Here the target is an N-acetyltransferase from Dickeya.

Target sequence: MFSIREIQPADSEQVIALHFAGLRESGSLSPDTSLDADLYAIAEHYPQHRARFLVAVTTEAEPEYVIGMGAIRLLSDSVCEIKRMRVAAGFRQGGIAQAILDQLFAFAQSIDGVRSMILDTAEAQTAAQRLYEKNGFVLDSRKDIGGIASLIYKKTLR

Starting binder: NEKYFLIRMLFLLKIFEKKGKIKSAYLAVIRALGDPDAYEILQESKNDKEVYEKLIKFLEKEIKK

Predicted complex (target, then binder):
Amino acid sequence: MFSIREIQPADSEQVIALHFAGLRESGSLSPDTSLDADLYAIAEHYPQHRARFLVAVTTEAEPEYVIGMGAIRLLSDSVCEIKRMRVAAGFRQGGIAQAILDQLFAFAQSIDGVRSMILDTAEAQTAAQRLYEKNGFVLDSRKDIGGIASLIYKKTLR
Amino acid sequence: NEKYFLIRMLFLLKIFEKKGKIKSAYLAVIRALGDPDAYEILQESKNDKEVYEKLIKFLEKEIKK
């Protein structure tokens, strides 16, 4: 059992830990520390009038455990970017990633003028690619991000 | 590849120290490492500054391996 809510300052420790656990698991890492910049200052990079940063938390534990996350922000008047999609090992295939994505979707749809959503994911992340394709994202281009072969996916909203 | 992971963690610790958020940062790093030696630093240290300083040295040593 889990619930999804907006990130709070008290979640910082667990969000950062989840981020690094996922990086370690991936095996394809960049030494570029600028790739973590948004996590150093979440409120500055995800202001609520232009963004959402969501966490999935356990409902059966005290204290709550952060077991998933995902964020979205405006890049322009018409384009949103999805970032920081991750679900903790052991909690995957329980619908957490989909539930987060649905709420990020609702955010983008609530903003007049937004036409599309984009994201990037490593070429090696086949499970993430399948999730995005199932949700109407289409491969747009290939890009090197911090030395990691990556795919840019795009979804048209309106 | 492990070296790049450790470099990014080390940088995060230094950034959060400058922001006055040492404790949340070192707890996140220790949890992510999952290393008994890193947990030992937490248990044996007397305050947040000591945990931070020892954890920085721990990461620097691991990066050189």
């Amino acid at each position: 059992m889990f619930s999804i809510r907006e990130i709070q300052p008290a979640d910082s420790e667990q969000v950062i830990a989840l981020h690094f656990a996922g990086l370690r698991e991936s095996g394809s890492l960049s030494p570029d520390t600028s790739l973590d910049a948004d996590l150093y200052a979440i409120a500055e990079h995800y202001p609520q009038h232009r963004a959402r940063f969501l966490v999935a938390v356990t409902t059966e534990a005290e204290p709550e455990y952060v077991i998933g996350m995902g964020a979205i922000r405006l890049l322009s008047d018409s384009v949103c970017e999805i970032k920081r999609m991750r679900v903790a090992a052991g909690f995957r295939q329980g619908g957490i990633a989909q539930a987060i994505l649905d709420q990020l979707f609702a955010f983008a749809q609530s903003i007049d003028g937004v036409r599309s959503m984009i994201l990037d994911t490593a070429e090696a992340q086949t499970a993430a690619q399948r999730l995005y394709e199932k949700n109407g994202f289409v491969l747009d281009s290939r890009k090197d991000i911090g030395g990691i072969a990556s795919l840019i996916y795009k979804k048209t909203l309106r | 590849n492990e070296k790049y992971f450790l470099i990014r963690m080390l940088f995060l610790l230094k950034i959060f120290e400058k922001k006055g958020k040492i404790k949340s940062a070192y707890l996140a790093v220790i949890r992510a490492l999952g290393d008994p030696d890193a947990y030992e630093i937490l248990q044996e240290s007397k305050n947040d500054k000591e945990v931070y300083e020892k954890l920085i040295k721990f990461l620097e040593k691991e990066i050189k391996k």

Every structure below, and every verdict on how well a design binds, comes from computation; nothing has been measured at the bench.

The first step is R8→K on the binder's first helix. In the starting design, which is the current lead, R8 reaches the target's L23 and T33, hydrogen-bonds to the backbone of S30 and forms a salt bridge with D36. The way I see it, R8→K is a predicted non-event for binding, so the lead stays as it is. K8 keeps the bonds to S30 and D36, adds one to the backbone of D32, and swaps its nonpolar neighbors for F20 and L29. Both side chains are long and positively charged, which probably explains the close match.

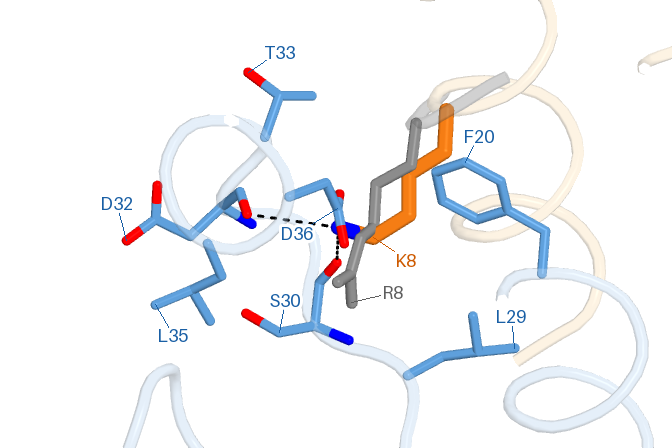
R8→K near the target's F20, L29, S30 and D36, with the old side chain in gray, the new one in orange and target residues in blue. Throughout, dashed lines are the polar contacts of just the one model drawn; a bond that most other predictions lack is treated as absent in the text.

Next comes A32→R on the second helix. A32 meets the target through its own backbone, which hydrogen-bonds to R24. The predicted outcome of A32→R for engagement of the target is a loss, and the change is dropped. R32 keeps that backbone bond and even gains contact with the target's A17, F20 and A21, so the contacts alone don't explain the result. One possibility is that so bulky a side chain fits poorly beside small alanines.

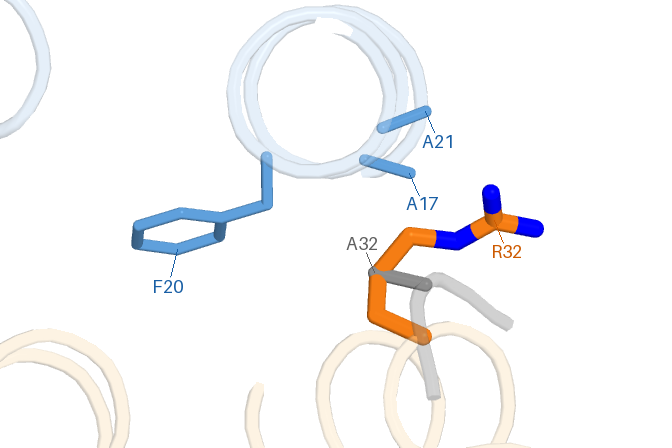
A32→R beside the target's A17, F20 and A21.

The third step returns to position 8 with R8→I. The arginine still has its salt bridge to D36 and its bond to the backbone of S30. With R8→I introduced, the predicted affinity of the binder for the target falls sharply, and the lead is unchanged. I8 touches only F20, the whole binder shifts in its modelled pose, and F11 on the same helix loses T33 and Y40. Isoleucine has no charge to offer D36, which is a likely part of the problem.

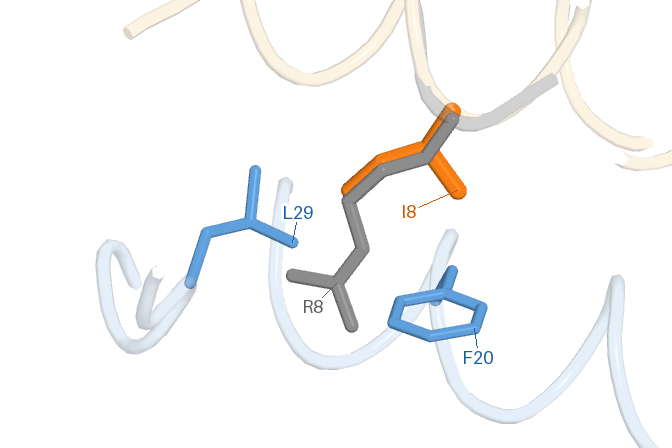
R8→I near the target's F20 and L29, with the old binder laid onto the new pose.

R8→Y tries an aromatic ring at the same spot, again replacing the arginine that holds D36 and S30. The way I see it, R8→Y is a large predicted loss for binding, and it goes no further. The model doesn't settle on a trustworthy arrangement, so there are no new contacts to read. Tyrosine, like isoleucine, lacks the positive charge that would pair with D36, and that may be what hurts.

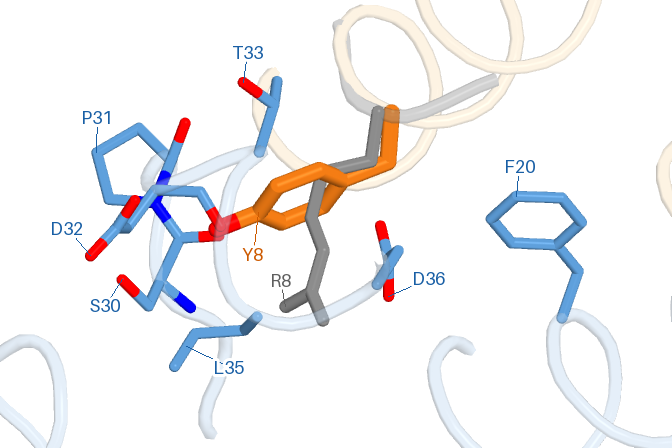
R8→Y laid onto the earlier design's pose, near the target's F20, S30, P31 and D36.

A28→E moves to the second helix, where A28 sits against the target's E13, I16 and A17. The predicted outcome of A28→E for engagement of the target is a heavy loss, so alanine stays. Here too the model gives no reliable placement. Glutamate puts a negative charge where the target already has one, at E13, and repulsion between the two is a reasonable suspect.

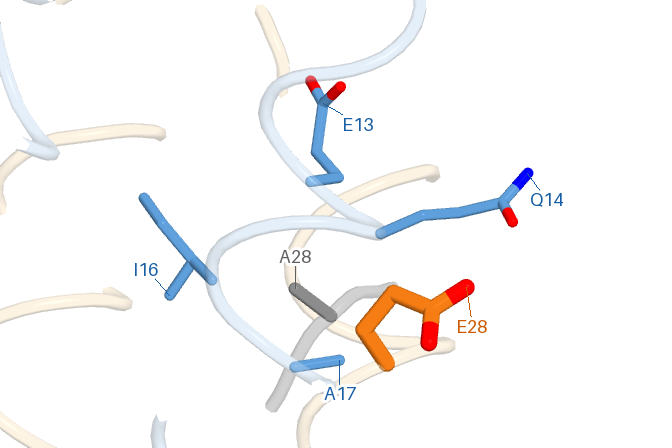
A28→E near the target's E13, I16 and A17.

L12→V trims a side chain in the middle of the first helix. L12 nestles among the target's I16, F20 and Y40. With L12→V introduced, the predicted affinity of the binder for the target falls, and the lead keeps its leucine. V12 still meets F20 and Y40 but no longer reaches I16. Valine is just as greasy but smaller, so it probably fills this nonpolar patch less well.

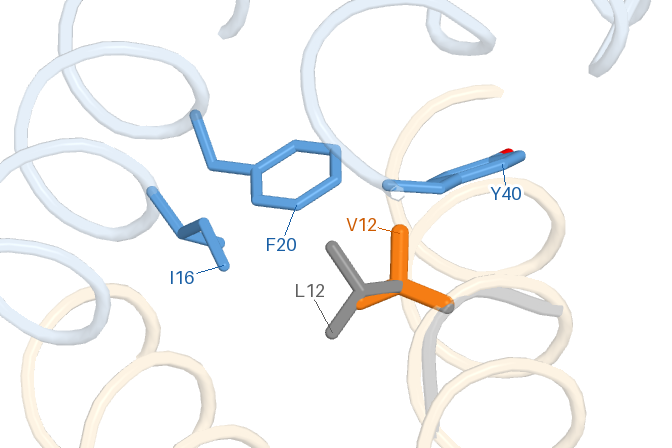
L12→V among the target's I16, F20 and Y40.

A28→I goes back to the position beside E13, I16 and A17, this time with a larger nonpolar side chain. The way I see it, A28→I is a non-event for binding, at least as predicted, and it isn't adopted. I28 holds on to E13 and I16 but gives up A17. Elsewhere, S24 gains a hydrogen bond to E13 while L27 loses its contact with that residue. An uncharged side chain seems to be tolerated here, with small gains and losses roughly cancelling.

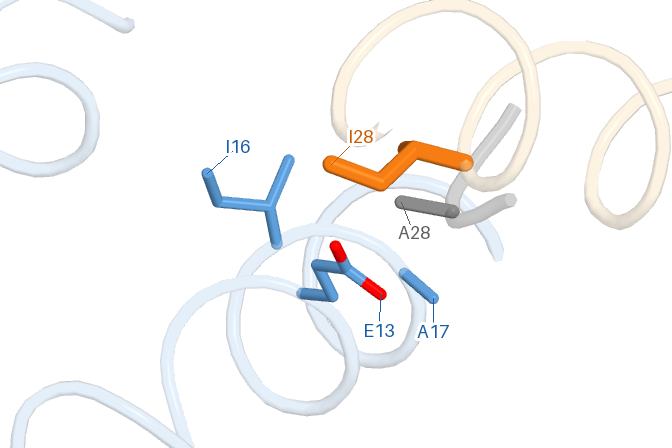
A28→I near the target's E13, I16 and A17.

F5→E replaces an aromatic residue near the start of the first helix. F5 lies against the target's F20 and R24. The predicted outcome of F5→E for engagement of the target is a severe loss, and the phenylalanine remains. No dependable pose emerges. Glutamate could in principle pair with R24, but it can't replace a greasy ring next to F20, and that is the likelier cost.

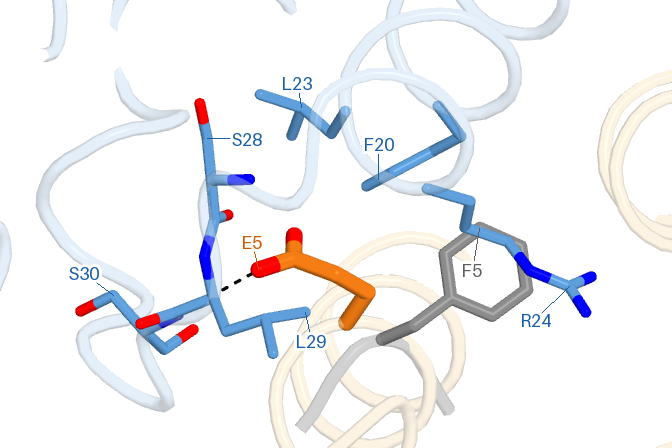
F5→E near the target's F20, R24 and L29.

F16→L swaps a ring for a branched chain further along the same helix, where F16 contacts the target's I16 and Y40. With F16→L introduced, the predicted affinity of the binder for the target holds steady, so the lead doesn't change. L16 keeps Y40 and loses I16. Both residues are large and nonpolar, which may be enough at this spot.

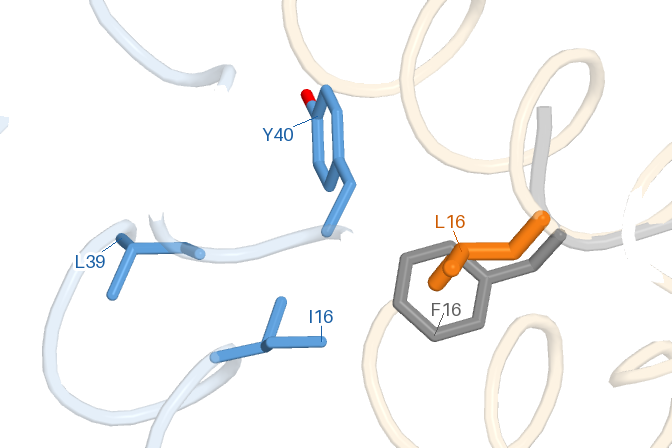
F16→L near the target's I16, L39 and Y40.

I7→L is a subtle change on the first helix, since the two side chains are the same size and differ only in shape. I7 makes only slight contact with the target's P31 and T33. The way I see it, I7→L is a large loss for predicted binding, and isoleucine stays. L7 has no lasting contact with the target, and nearby Y4 lets go of S30. Losing so little contact doesn't account for so large a drop, and the cause remains unclear.

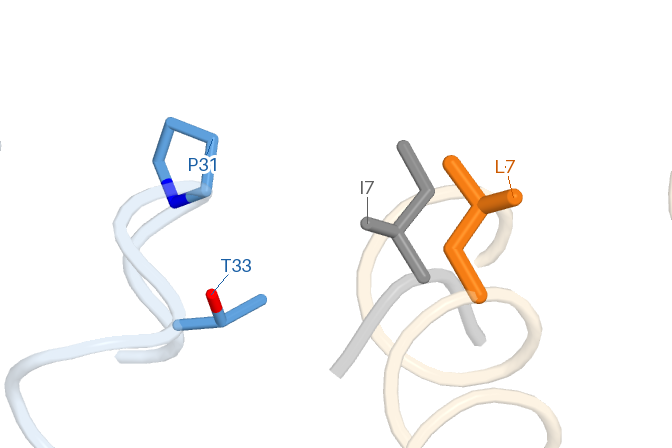
I7→L near the target's P31 and T33.

S24→T adds a single methyl group at the start of the second helix's contact surface. S24 only grazes the target's E13. The predicted outcome of S24→T for engagement of the target is a large improvement, and the threonine version becomes the current lead. T24 now rests against both S12 and E13, and R8 picks up P31. The extra methyl probably fills space that serine leaves open, though the gain looks bigger than these few contacts would suggest.

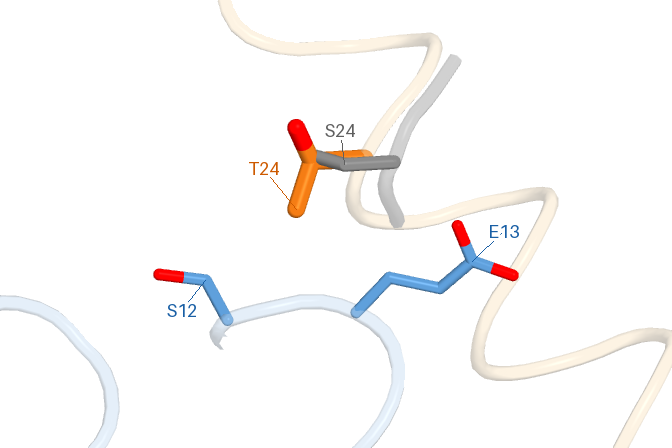
S24→T beside the target's S12 and E13.

L33→H is made on the new lead, near the end of the second helix. L33 engages the target through its backbone, which hydrogen-bonds to R24. With L33→H introduced, the predicted affinity of the binder for the target stays about level, and the lead keeps L33. H33 makes the same backbone bond. Since the side chain isn't what touches the target, its identity may matter little in this swap.

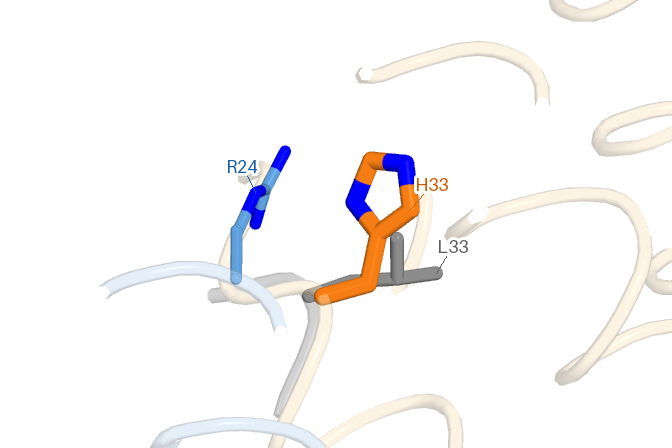
L33→H near the target's R24.

I7→L comes up again, now with T24 in place. I7 still has only a light touch on P31 and T33. The way I see it, I7→L is a predicted loss for binding on this background too, though a less severe one, and it is set aside. L7 again finds no stable partner on the target, while Y4 loses L29 and S30. The preference for isoleucine appears on both backgrounds, perhaps because its shape suits the helix's surroundings better, but the contacts don't prove it.

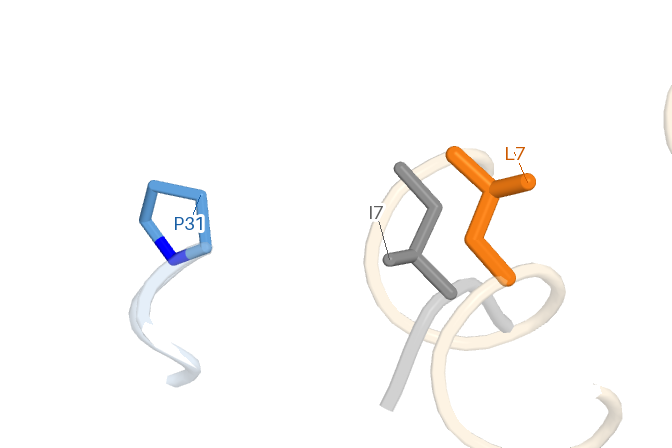
I7→L near the target's P31, in the binder carrying T24.

L33→D puts a negative charge where L33's backbone bonds to R24. The predicted outcome of L33→D for engagement of the target is a large loss, and leucine stays. D33 does form a salt bridge with R24, but the backbone hydrogen bond is no longer seen. The new charge pair apparently doesn't make up for what is lost, and the contacts don't fully say why.

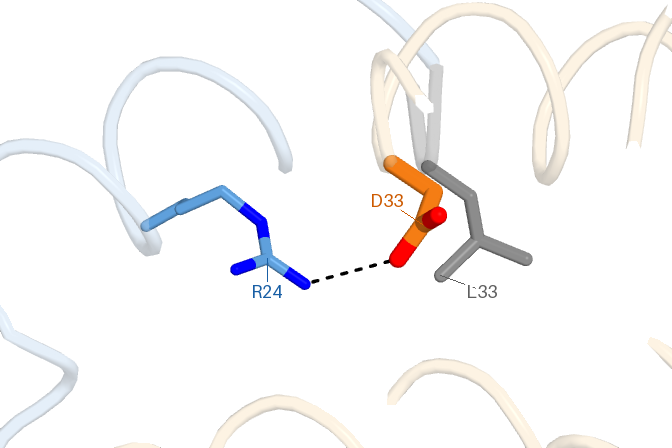
L33→D near the target's R24.

R8→K gets a second look on the T24 background. R8 now touches L23, P31, T33 and L35, along with its bonds to S30 and D36. With R8→K introduced, the predicted affinity of the binder for the target rises, and K8 joins T24 in the current lead. As before, K8 keeps S30 and D36, adds the backbone of D32, and settles against F20 and L29. The same swap made no difference on the starting design, so its benefit may depend on T24, though the contacts don't show how.

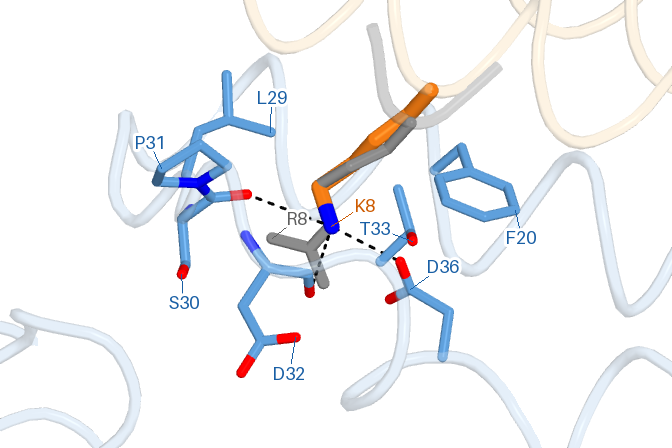
R8→K near the target's F20, L29, S30, D32 and D36, in the binder carrying T24.

A32→W tests a large aromatic side chain at a position where A32 touches the target's A17 and its backbone bonds to R24. The way I see it, A32→W is a large predicted loss for binding, and alanine remains. The model offers no convincing pose. Tryptophan is far bulkier than alanine, and there may simply be no room for it.

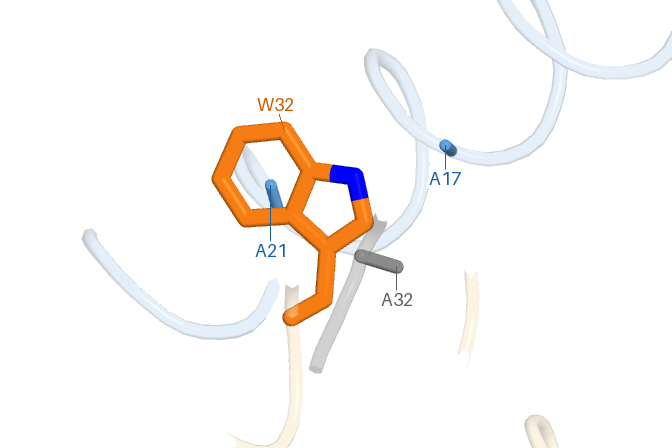
A32→W near the target's A17 and A21.

The overall best is therefore the starting binder with two changes, S24→T and R8→K, and it is predicted to bind far better than the original.

Final binder: NEKYFLIKMLFLLKIFEKKGKIKTAYLAVIRALGDPDAYEILQESKNDKEVYEKLIKFLEKEIKK

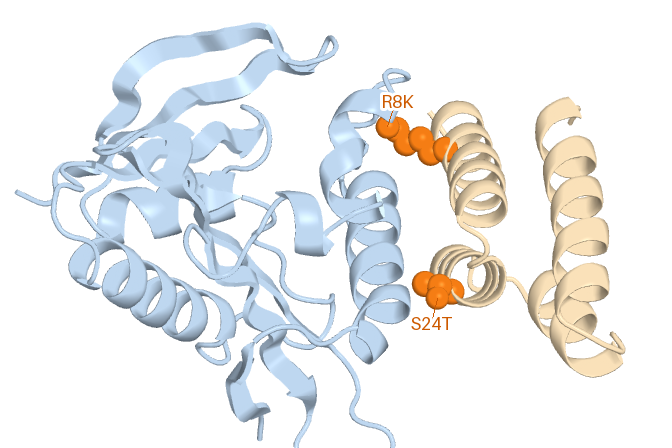
The whole final complex, with the target in pale blue, the binder in pale orange and the changed side chains as orange spheres.

What does this target want from a binder? The predictions favor a first helix that is greasy where it meets F20, I16 and Y40. An aromatic ring at position 5 and a full-sized leucine at 12 look valuable, while 16 accepts either phenylalanine or leucine. Position 8 needs a long, positively charged side chain for D36 and S30; the uncharged replacements tried there do badly, and lysine beats arginine only once T24 is present. Position 7 prefers isoleucine, for reasons that stay unclear.

On the second helix, threonine at 24 fits well against E13. Position 28 tolerates alanine or isoleucine but not a negative charge beside E13. Position 32 is best kept small, and 33 takes leucine or histidine but not aspartate. R31's salt bridge with E13 and E2's with R24 also look useful, though neither residue was varied. The things to avoid are acidic residues near E13, bulk at 32, and any trade of position 8's positive charge for a greasy side chain.